# An antibody Fv against a four-helix bundle: reading the interface through mutations

The surface covered by this antibody is assembled from distant parts of the target's sequence: a segment near the N-terminus, a loop in the middle with its flanking helices, and the last long helix with the beginning of its tail. It mixes aromatic and aliphatic side chains with exposed lysine and arginine. The target is a four-helix bundle protein from a Gemmatimonadaceae bacterium.

Target sequence: MADFKKLLVWQKAHATALDAHRIGGRIRGANHSTLRHQIIKSAMSVPANIVEGSGHQSAREFSRFLRMALNSTTELEYQILTAKDLRVLPESGSLTLLSQIIEVRKMIYGLMRYLSSRAAAGEKPENPRATRLN

Starting Fv: VH: QVQLVQSGAEVKKPGSSVKVSCKASGYDFLNNAMHWVRQAPGQGLEWIGWILPIFGFTEYNEKFKGKATITADESTNTAYMELSSLRSEDTAVYYCARVDPSTHDTYWGQGTLVTVSS VL: DIQMTQSPSTLSASVGDRVTITCRSSQSLIDEFGDNLLEWYQQKPGKAPKLLIYKASSLQSGVPARFSGSGSGTEFTLTISSLQPDDFATYYCFQGRSNPWTFGQGTKVEVK

Computed backbone of the complex, before any changes:
Amino acid sequence: MADFKKLLVWQKAHATALDAHRIGGRIRGANHSTLRHQIIKSAMSVPANIVEGSGHQSAREFSRFLRMALNSTTELEYQILTAKDLRVLPESGSLTLLSQIIEVRKMIYGLMRYLSSRAAAGEKPENPRATRLN
Amino acid sequence: QVQLVQSGAEVKKPGSSVKVSCKASGYDFLNNAMHWVRQAPGQGLEWIGWILPIFGFTEYNEKFKGKATITADESTNTAYMELSSLRSEDTAVYYCARVDPSTHDTYWGQGTLVTVSS
Amino acid sequence: DIQMTQSPSTLSASVGDRVTITCRSSQSLIDEFGDNLLEWYQQKPGKAPKLLIYKASSLQSGVPARFSGSGSGTEFTLTISSLQPDDFATYYCFQGRSNPWTFGQGTKVEVK
């Protein structure tokens, strides 16, 4: 079994999730509790999907979970931008976190490129958002 | 500095097997893919397969399934490729190549000549 | 299998010439992210190949700017804007879109 803790993309995603959790927890006001929860949930989903995928012995299954992690980075990006525009997060902290999200996304894409030759052999994305973005 | 050092040249009889090693240094062995590519004398390049050492995931060119077996040893930072049931048409230089999926940095080993003759 | 066809097979050129090599794939090399999974390699006798271009047009770090790649889908070009003595070699295109990953047959660039 692979030790996911040695996986560089997980290490980066985990660090990003911890930072997002810490920063998101500083969002104040009962009227922002949904946004705070959404940020924490999306941030934790990124490394969680990578871990889930790392438990499989197939490139196809790993790629499927990496796509789920990728989608979570998009949700997190949106939520951080929203928090920044609502001025409930400091701009500098938001921009740093966005930079971390982009780096994780690039690493996920890099791995998926190796796996996509099997995915491209006839598999469709399972993510409803990918279908709607056509 | 990234280095890939392959085992030495081999002369083999038809029907036998050979195991080529590729010892890596100077980079994160676990998080980079290792490819195997061959080149018959005077011929072009032919992809055999890859391994991602942290998971042991492999992909093979269908032509080489059942012929080639790619493995990795984390403890020694060494990748291996075993060829079975050797035939004269398996005579080639075999290369390992490290590819960073994110940056596309690529480093090749020096090559291992495998000669199959009776 | 995706077949990769290069032309010409052999090219005679002089230092300073503009050299153009084409590569045609039997299927589109565009992935679901919009990237062309096409690479160009240079190989000199007795040496391992060296990556020049990835994603059809991105120059690998440390490769001289006289090398450029272009094209999309099924047709691709490697250009050397002003051939140098170090550039006499064999050039291969490579697709990483679909298993088996395949190389073109090669283009040998020789001194005229």
């Amino acid at each position: 079994m692979a030790d996911f803790k040695k996986l560089l993309v997980w290490q980066k995603a985990h660090a990003t999730a911890l930072d997002a959790h810490r920063i998101g927890g500083r969002i104040r006001g009962a009227n922002h509790s949904t946004l705070r929860h959404q940020i924490i949930k999306s941030a934790m989903s990124v490394p969680a999907n990578i871990v889930e995928g790392s438990g499989h012995q197939s490139a196809r299954e790993f790629s499927r979970f990496l796509r789920m992690a990728l989608n979570s980075t998009t949700e997190l990006e949106y939520q951080i931008l929203t928090a920044k525009d609502l001025r409930v997060l400091p701009e500098s902290g938001s921009l740093t976190l966005l930079s971390q999200i982009i780096e994780v996304r690039k690493m996920i894409y890099g791995l998926m490129r190796y796996l996509s030759s099997r995915a491209a052999a006839g598999e469709k994305p399972e993510n409803p958002r990918a279908t709607r973005l056509n | 500095q990234v280095q890939l050092v392959q085992s030495g040249a081999e002369v083999k009889k038809p029907g036998s097997s050979v195991k080529v090693s590729c010892k890596a240094s100077g980079y994160d062995f676990l998080n980079n893919a290792m490819h195997w590519v061959r080149q018959a004398p005077g011929q072009g390049l032919e992809w055999i397969g890859w391994i991602l050492p942290i998971f042991g995931f492999t992909e093979y060119n269908e032509k080489f399934k059942g012929k080639a077996t790619i493995t990795a040893d984390e403890s020694t930072n060494t990748a291996y490729m075993e060829l079975s049931s050797l035939r004269s048409e398996d005579t080639a230089v075999y290369y390992c190549a490290r590819v960073d999926p994110s940056t596309h940095d690529t480093y090749w080993g020096q090559g291992t000549l495998v000669t199959v003759s009776s | 299998d995706i077949q990769m066809t290069q032309s010409p097979s052999t090219l005679s050129a002089s230092v300073g010439d503009r050299v153009t090599i084409t590569c045609r794939s039997s299927q589109s090399l565009i992935d679901e992210f919009g990237d062309n999974l096409l690479e160009w390699y240079q190989q000199k006798p007795g040496k391992a190949p060296k990556l020049l271009i990835y994603k059809a047009s991105s120059l690998q770090s440390g490769v001289p700017a006289r090398f450029s790649g272009s094209g999309s889908g099924t047709e691709f070009t490697l250009t050397i804007s002003s051939l140098q003595p170090d550039d006499f070699a064999t050039y291969y295109c490579f697709q990483g879109r679909s298993n088996p990953w395949t190389f073109g047959q090669g283009t040998k660039v020789e001194v005229k």

Every structure and binding effect described here comes from a model, and none has been measured. Antibody residues carry the prefix H: or L: for the heavy or light chain, while target residues have no prefix. Numbering runs sequentially along each chain and follows no antibody scheme.

In the starting model, H:A33, H:H35, H:W50 and L:W101 gather around target Y114. CDR-H2 reaches across to L7 and F62, and H:N31 hydrogen-bonds to the backbone of K6 and L8. Acidic residues in both chains form salt bridges with K6, R67, R113 and R118. Each trial changes the working design, meaning the best one so far, and is judged against it.

## Trial 1: L:N99D

L:N99D gives a large predicted loss. The original asparagine, in CDR-L3, only grazes S117 and R118, and with aspartate the model cannot place the antibody confidently. An acid near an arginine looks attractive, but aspartate also gives up the amide's hydrogen-bond donor and is costly to shield from water. Either could matter, though the sparse contacts do not explain so large an effect. The asparagine stays.

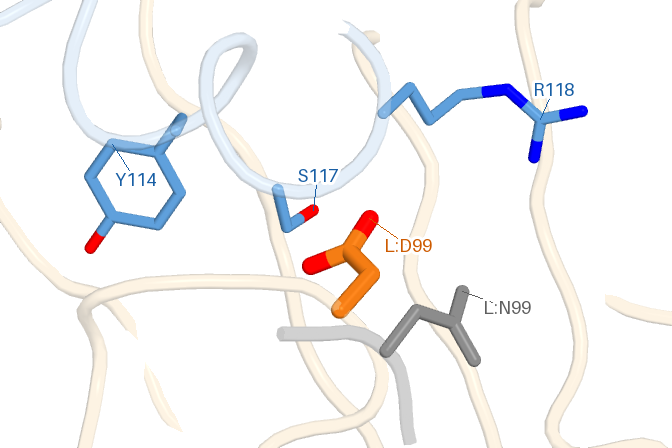
L:N99D laid onto the earlier design's pose near Y114, S117 and R118, with the old side chain in gray, the new one in orange and target residues in blue. The close-ups each come from a single predicted structure, whose polar contacts are dashed; the text counts only contacts that most of the models share.

## Trial 2: H:I54V

H:I54V is disfavored by the calculation. Isoleucine at this CDR-H2 position rests against K6 and L7, whereas the valine variant has no reliable pose. Valine keeps the branched, nonpolar character but is a carbon shorter, so reach toward the N-terminal segment probably matters. The working design is unchanged.

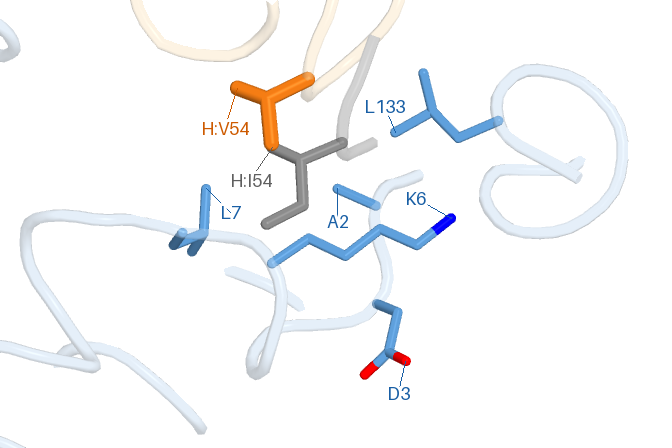
H:I54V beside target A2, D3, K6 and L7.

## Trial 3: L:F33R

With L:F33R, the modelled interface deteriorates sharply. The CDR-L1 phenylalanine lies against Y109 and M112, and replacing it leaves the docking uncertain. Arginine removes a hydrophobic ring and brings positive charge toward R67 and R113, a plausible double penalty. Phenylalanine is retained.

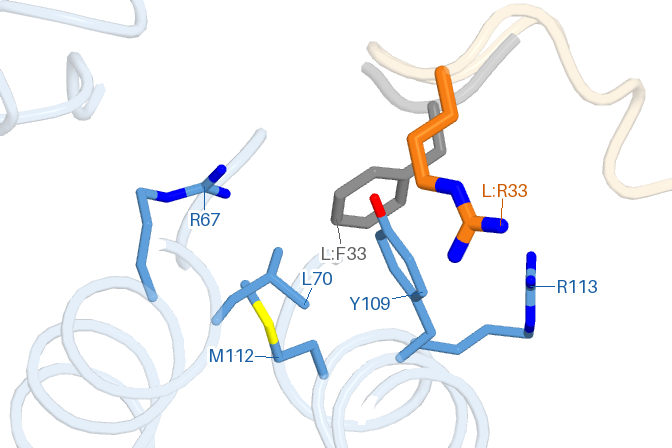
L:F33R laid onto the earlier design's pose, with target R67, Y109, M112 and R113.

## Trial 4: L:S98Y

L:S98Y produces a predicted gain. Serine at this CDR-L3 position makes only a glancing contact with S117, while tyrosine packs against A121 in the target's tail. Alanine offers a small nonpolar surface, which a broad ring is presumably better able to cover. The mutation joins the working design.

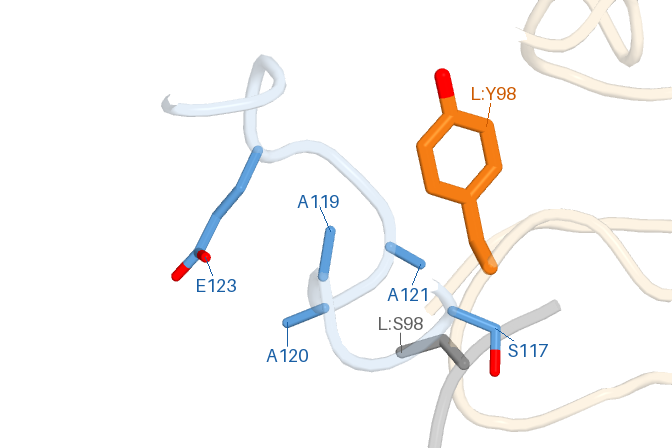
L:S98Y near target S117, A119, A120 and A121.

## Trial 5: L:N99R

The calculation strongly disfavors L:N99R. In the working design, L:N99 now makes a backbone-to-backbone hydrogen bond with A119, and the arginine variant yields no trustworthy pose. Both charges have fared badly here, so simple repulsion from R118 cannot account for the pair. A compact, neutral residue may be what lets the two backbones approach each other. Asparagine is kept.

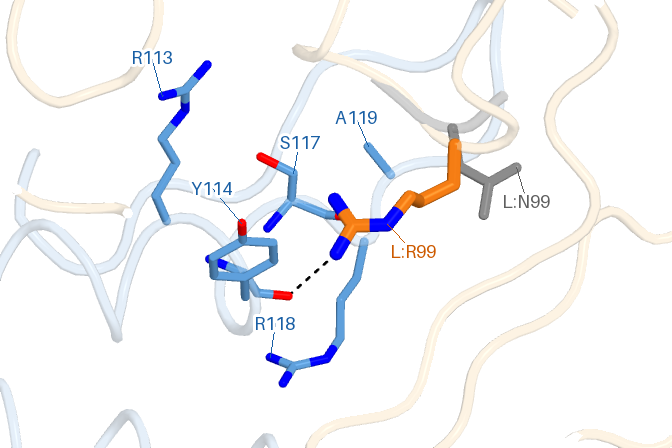
L:N99R with target Y114, S117, R118 and A119.

## Trial 6: H:A33R

H:A33R brings a large predicted loss. This CDR-H1 alanine touches Y114 within the cluster of antibody rings, and with arginine no dependable complex emerges. A long, charged side chain is probably hard to accommodate in such enclosed surroundings, especially with R113 nearby. The mutation is dropped.

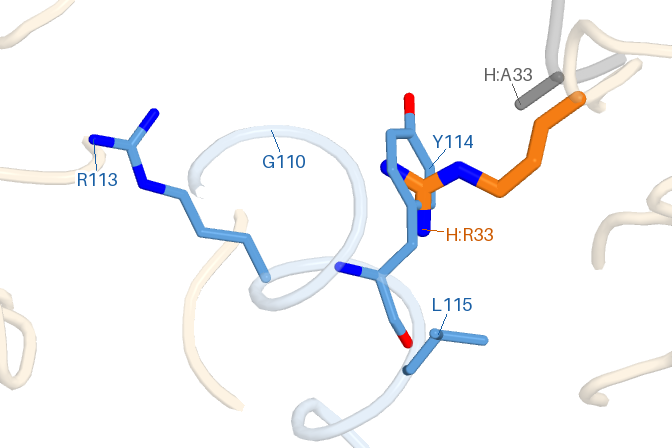
H:A33R laid onto the earlier design's pose, near target G110, R113, Y114 and L115.

## Trial 7: L:Y98E

The modelled interface deteriorates markedly with L:Y98E. The tyrosine that packed on A121 is gone, and the model no longer settles on a convincing arrangement. Since serine supported a pose here, losing the ring is unlikely to be the whole cause. A carboxylate may be poorly suited to this alanine-rich stretch, with E123 and E126 further along the tail. Tyrosine remains.

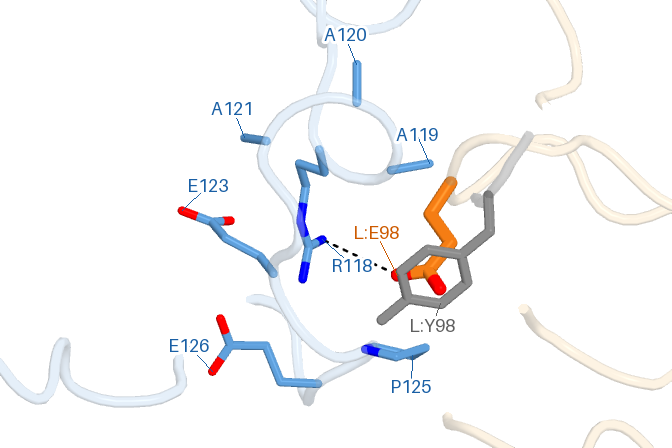
L:Y98E beside target R118, A119, A120, A121, E123 and E126.

## Trial 8: H:F55K

H:F55K delivers a large predicted gain. The CDR-H2 phenylalanine packed against A2, L7, S54 and F62. Lysine keeps contact with F62 and hydrogen-bonds to the backbone of S54 and H56. Elsewhere, L:Q27 gains a hydrogen bond to the backbone of A121, and H:L30 loses its contact with K6.

S54 lies at the end of a helix, where backbone carbonyls often lack hydrogen-bond partners. Lysine can offer them its ammonium group while its hydrocarbon stem lies against F62, which probably explains why it suits this site better than a ring. The working design takes on H:F55K alongside L:S98Y.

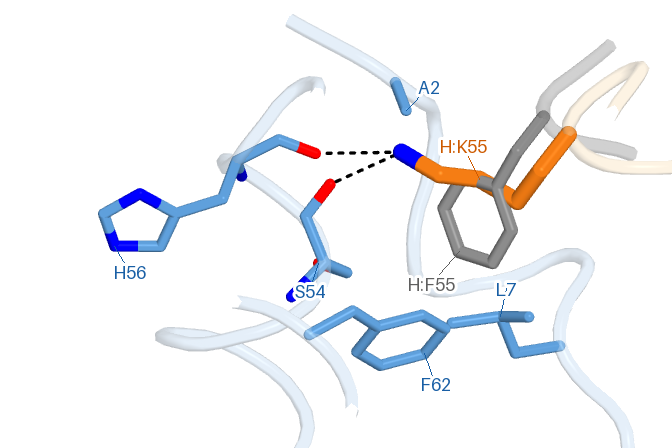
H:F55K with target A2, L7, S54, H56 and F62.

## Trial 9: H:A33I

H:A33I is favored by the calculation. Isoleucine packs on Y114 as alanine did, and H:F57 recovers a contact with F62 that it had in the starting model. The likely benefit is fuller nonpolar packing around the tyrosine. Read together with H:A33R, this suggests room for moderate hydrophobic bulk but not for a long, charged group. The isoleucine is carried forward.

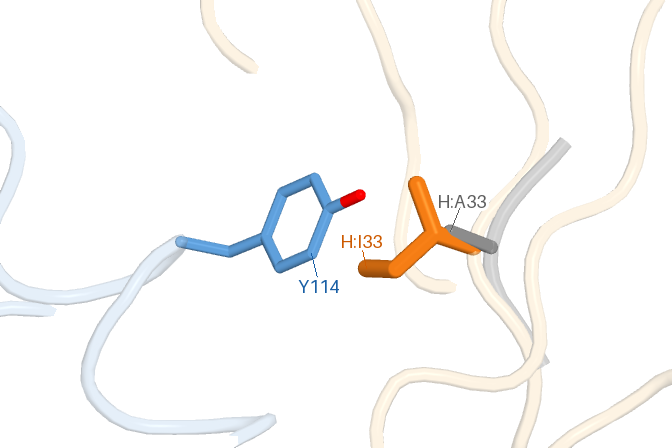
H:A33I against target Y114.

## Trial 10: L:Y98D

L:Y98D results in a large predicted loss. By this stage the tyrosine lies along R118, A119 and A120, whereas aspartate holds no consistent contact with the target. The pose shifts, L:Q27 leaves A121, and L:N99 loses the backbone hydrogen bond it now makes with R118. As with glutamate, negative charge here appears to unsettle the pairing between light chain and tail, despite the nearby arginine. The working design keeps tyrosine.

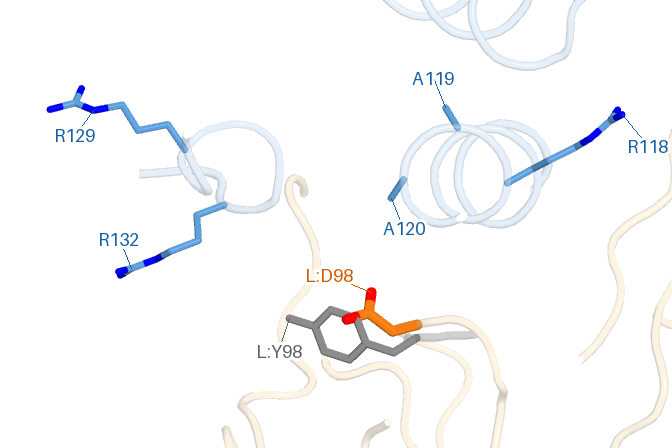
L:Y98D near target R118, A119, A120, R129 and R132.

## Trial 11: L:Y98F

L:Y98F leaves the modelled interface about as good as before. Phenylalanine does not maintain the tyrosine's packing on R118, A119 and A120, or any other steady contact. The hydroxyl therefore seems dispensable, and those contacts alone cannot explain the value of this position. Across the variants, a neutral aromatic appears preferable to serine and much preferable to an acid. With no advantage to the swap, tyrosine stays.

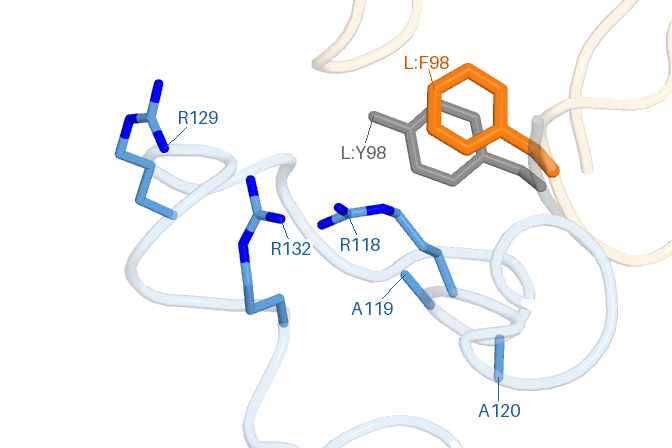
L:Y98F near target R118, A119, A120, R129 and R132.

## Trial 12: L:S28L

The calculation is essentially indifferent to L:S28L. Neither serine nor leucine at this CDR-L1 position touches the target consistently, although neighboring L:Q27 loses its packing on A121. The added hydrophobic surface apparently finds no partner, and the mutation is not adopted.

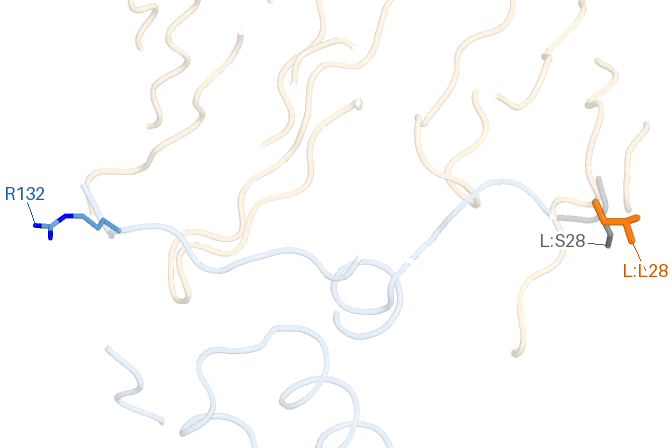
L:S28L shown with target R132.

## Trial 13: L:Q27F

L:Q27F brings no clear predicted gain or loss. Glutamine at this CDR-L1 position packs on A121, while phenylalanine covers A121 and G122, and the pose shifts. L:G96 gains a backbone hydrogen bond to R118, L:Y98 gives up R118 and picks up A121, and L:N99 switches its backbone partner from R118 to A119. H:E59 loses a hydrogen bond to S117.

These exchanges seem to cancel, suggesting that the tail can lie against the light chain in more than one comparable way. Glutamine is retained.

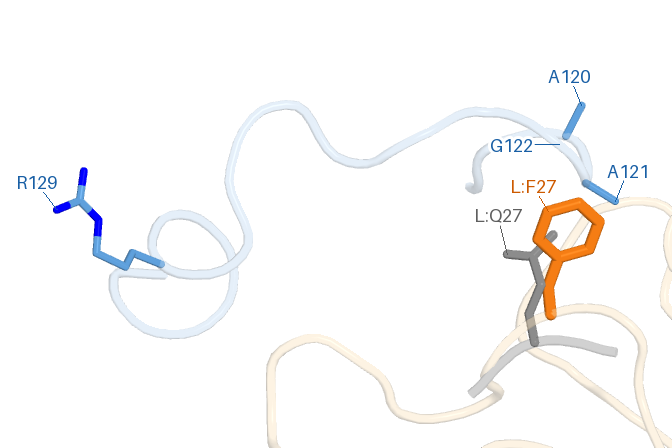
L:Q27F beside target A120, A121, G122 and R129.

## Trial 14: H:L52V

H:L52V is heavily disfavored by the calculation. The CDR-H2 leucine packs on L111, and the valine variant cannot be docked with confidence. Valine is shorter and branches closer to the backbone, so it probably leaves a gap against the target helix. As at H:I54, a seemingly conservative trim is costly in the model. Leucine stays.

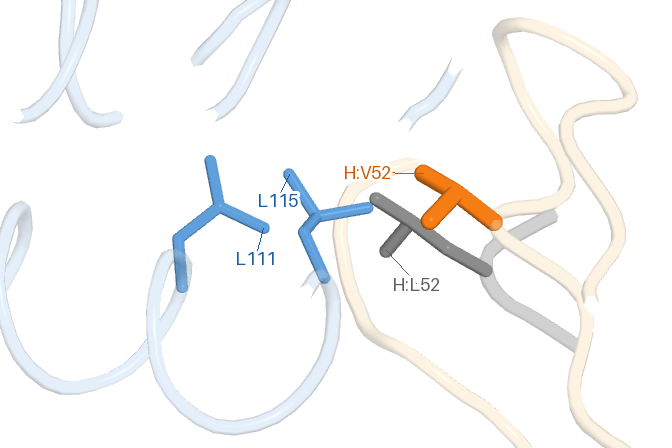
H:L52V with target L111 and L115.

## The resulting design

The best design overall combines H:A33I, H:F55K and L:S98Y. It shows a large predicted gain over the start, and its interface is modelled with confidence.

Final Fv: VH: QVQLVQSGAEVKKPGSSVKVSCKASGYDFLNNIMHWVRQAPGQGLEWIGWILPIKGFTEYNEKFKGKATITADESTNTAYMELSSLRSEDTAVYYCARVDPSTHDTYWGQGTLVTVSS VL: DIQMTQSPSTLSASVGDRVTITCRSSQSLIDEFGDNLLEWYQQKPGKAPKLLIYKASSLQSGVPARFSGSGSGTEFTLTISSLQPDDFATYYCFQGRYNPWTFGQGTKVEVK

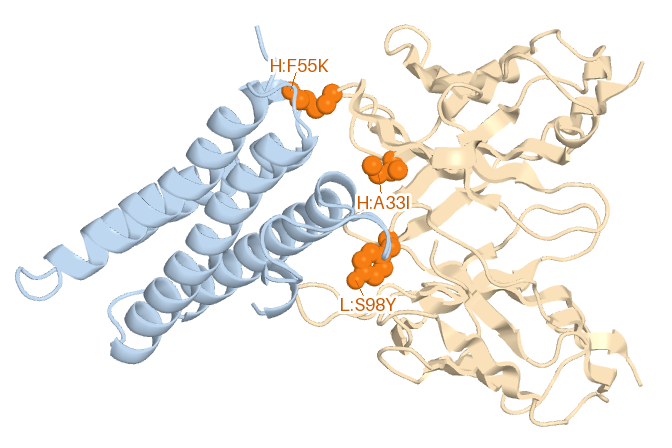
The whole final complex, with the target in pale blue, the antibody in pale orange and the side chains that differ from the start as orange spheres.

## What this target wants from a binder

The predictions favor close, largely nonpolar packing on the last long helix. Y114 is the hub, surrounded by H:I33, H:H35, H:W50, H:P101 and L:W101, with H:H35 also supplying a hydrogen bond. Isoleucine is preferred to alanine at heavy-chain position 33. The reach of H:L52 toward L111 and of H:I54 toward K6 and L7 is worth preserving, as is the ring of L:F33, which finally rests on L70 and Y109.

At the edges, the calculation favors engaging the target's backbone. H:K55 bonds to S54 and H56, while H:F57 covers nearby F62 and L115. Along the tail, the preferred pairing is an aromatic at light-chain position 98 and asparagine at 99, whose backbone bonds to R118 and A120. The final model also holds salt bridges from H:E74 to K6, L:E32 to R67 and R118, and L:E39 to R113, although no trial tests these acids.

The changes to avoid, according to the predictions, are valine in place of H:L52 or H:I54, arginine at position 33 of either chain, an acid in place of L:Y98, and aspartate or arginine in place of L:N99. Extra hydrophobic bulk at L:Q27 or L:S28 offers no predicted benefit. Although this surface is rich in basic residues, the models favor charge only where it has a well-placed partner.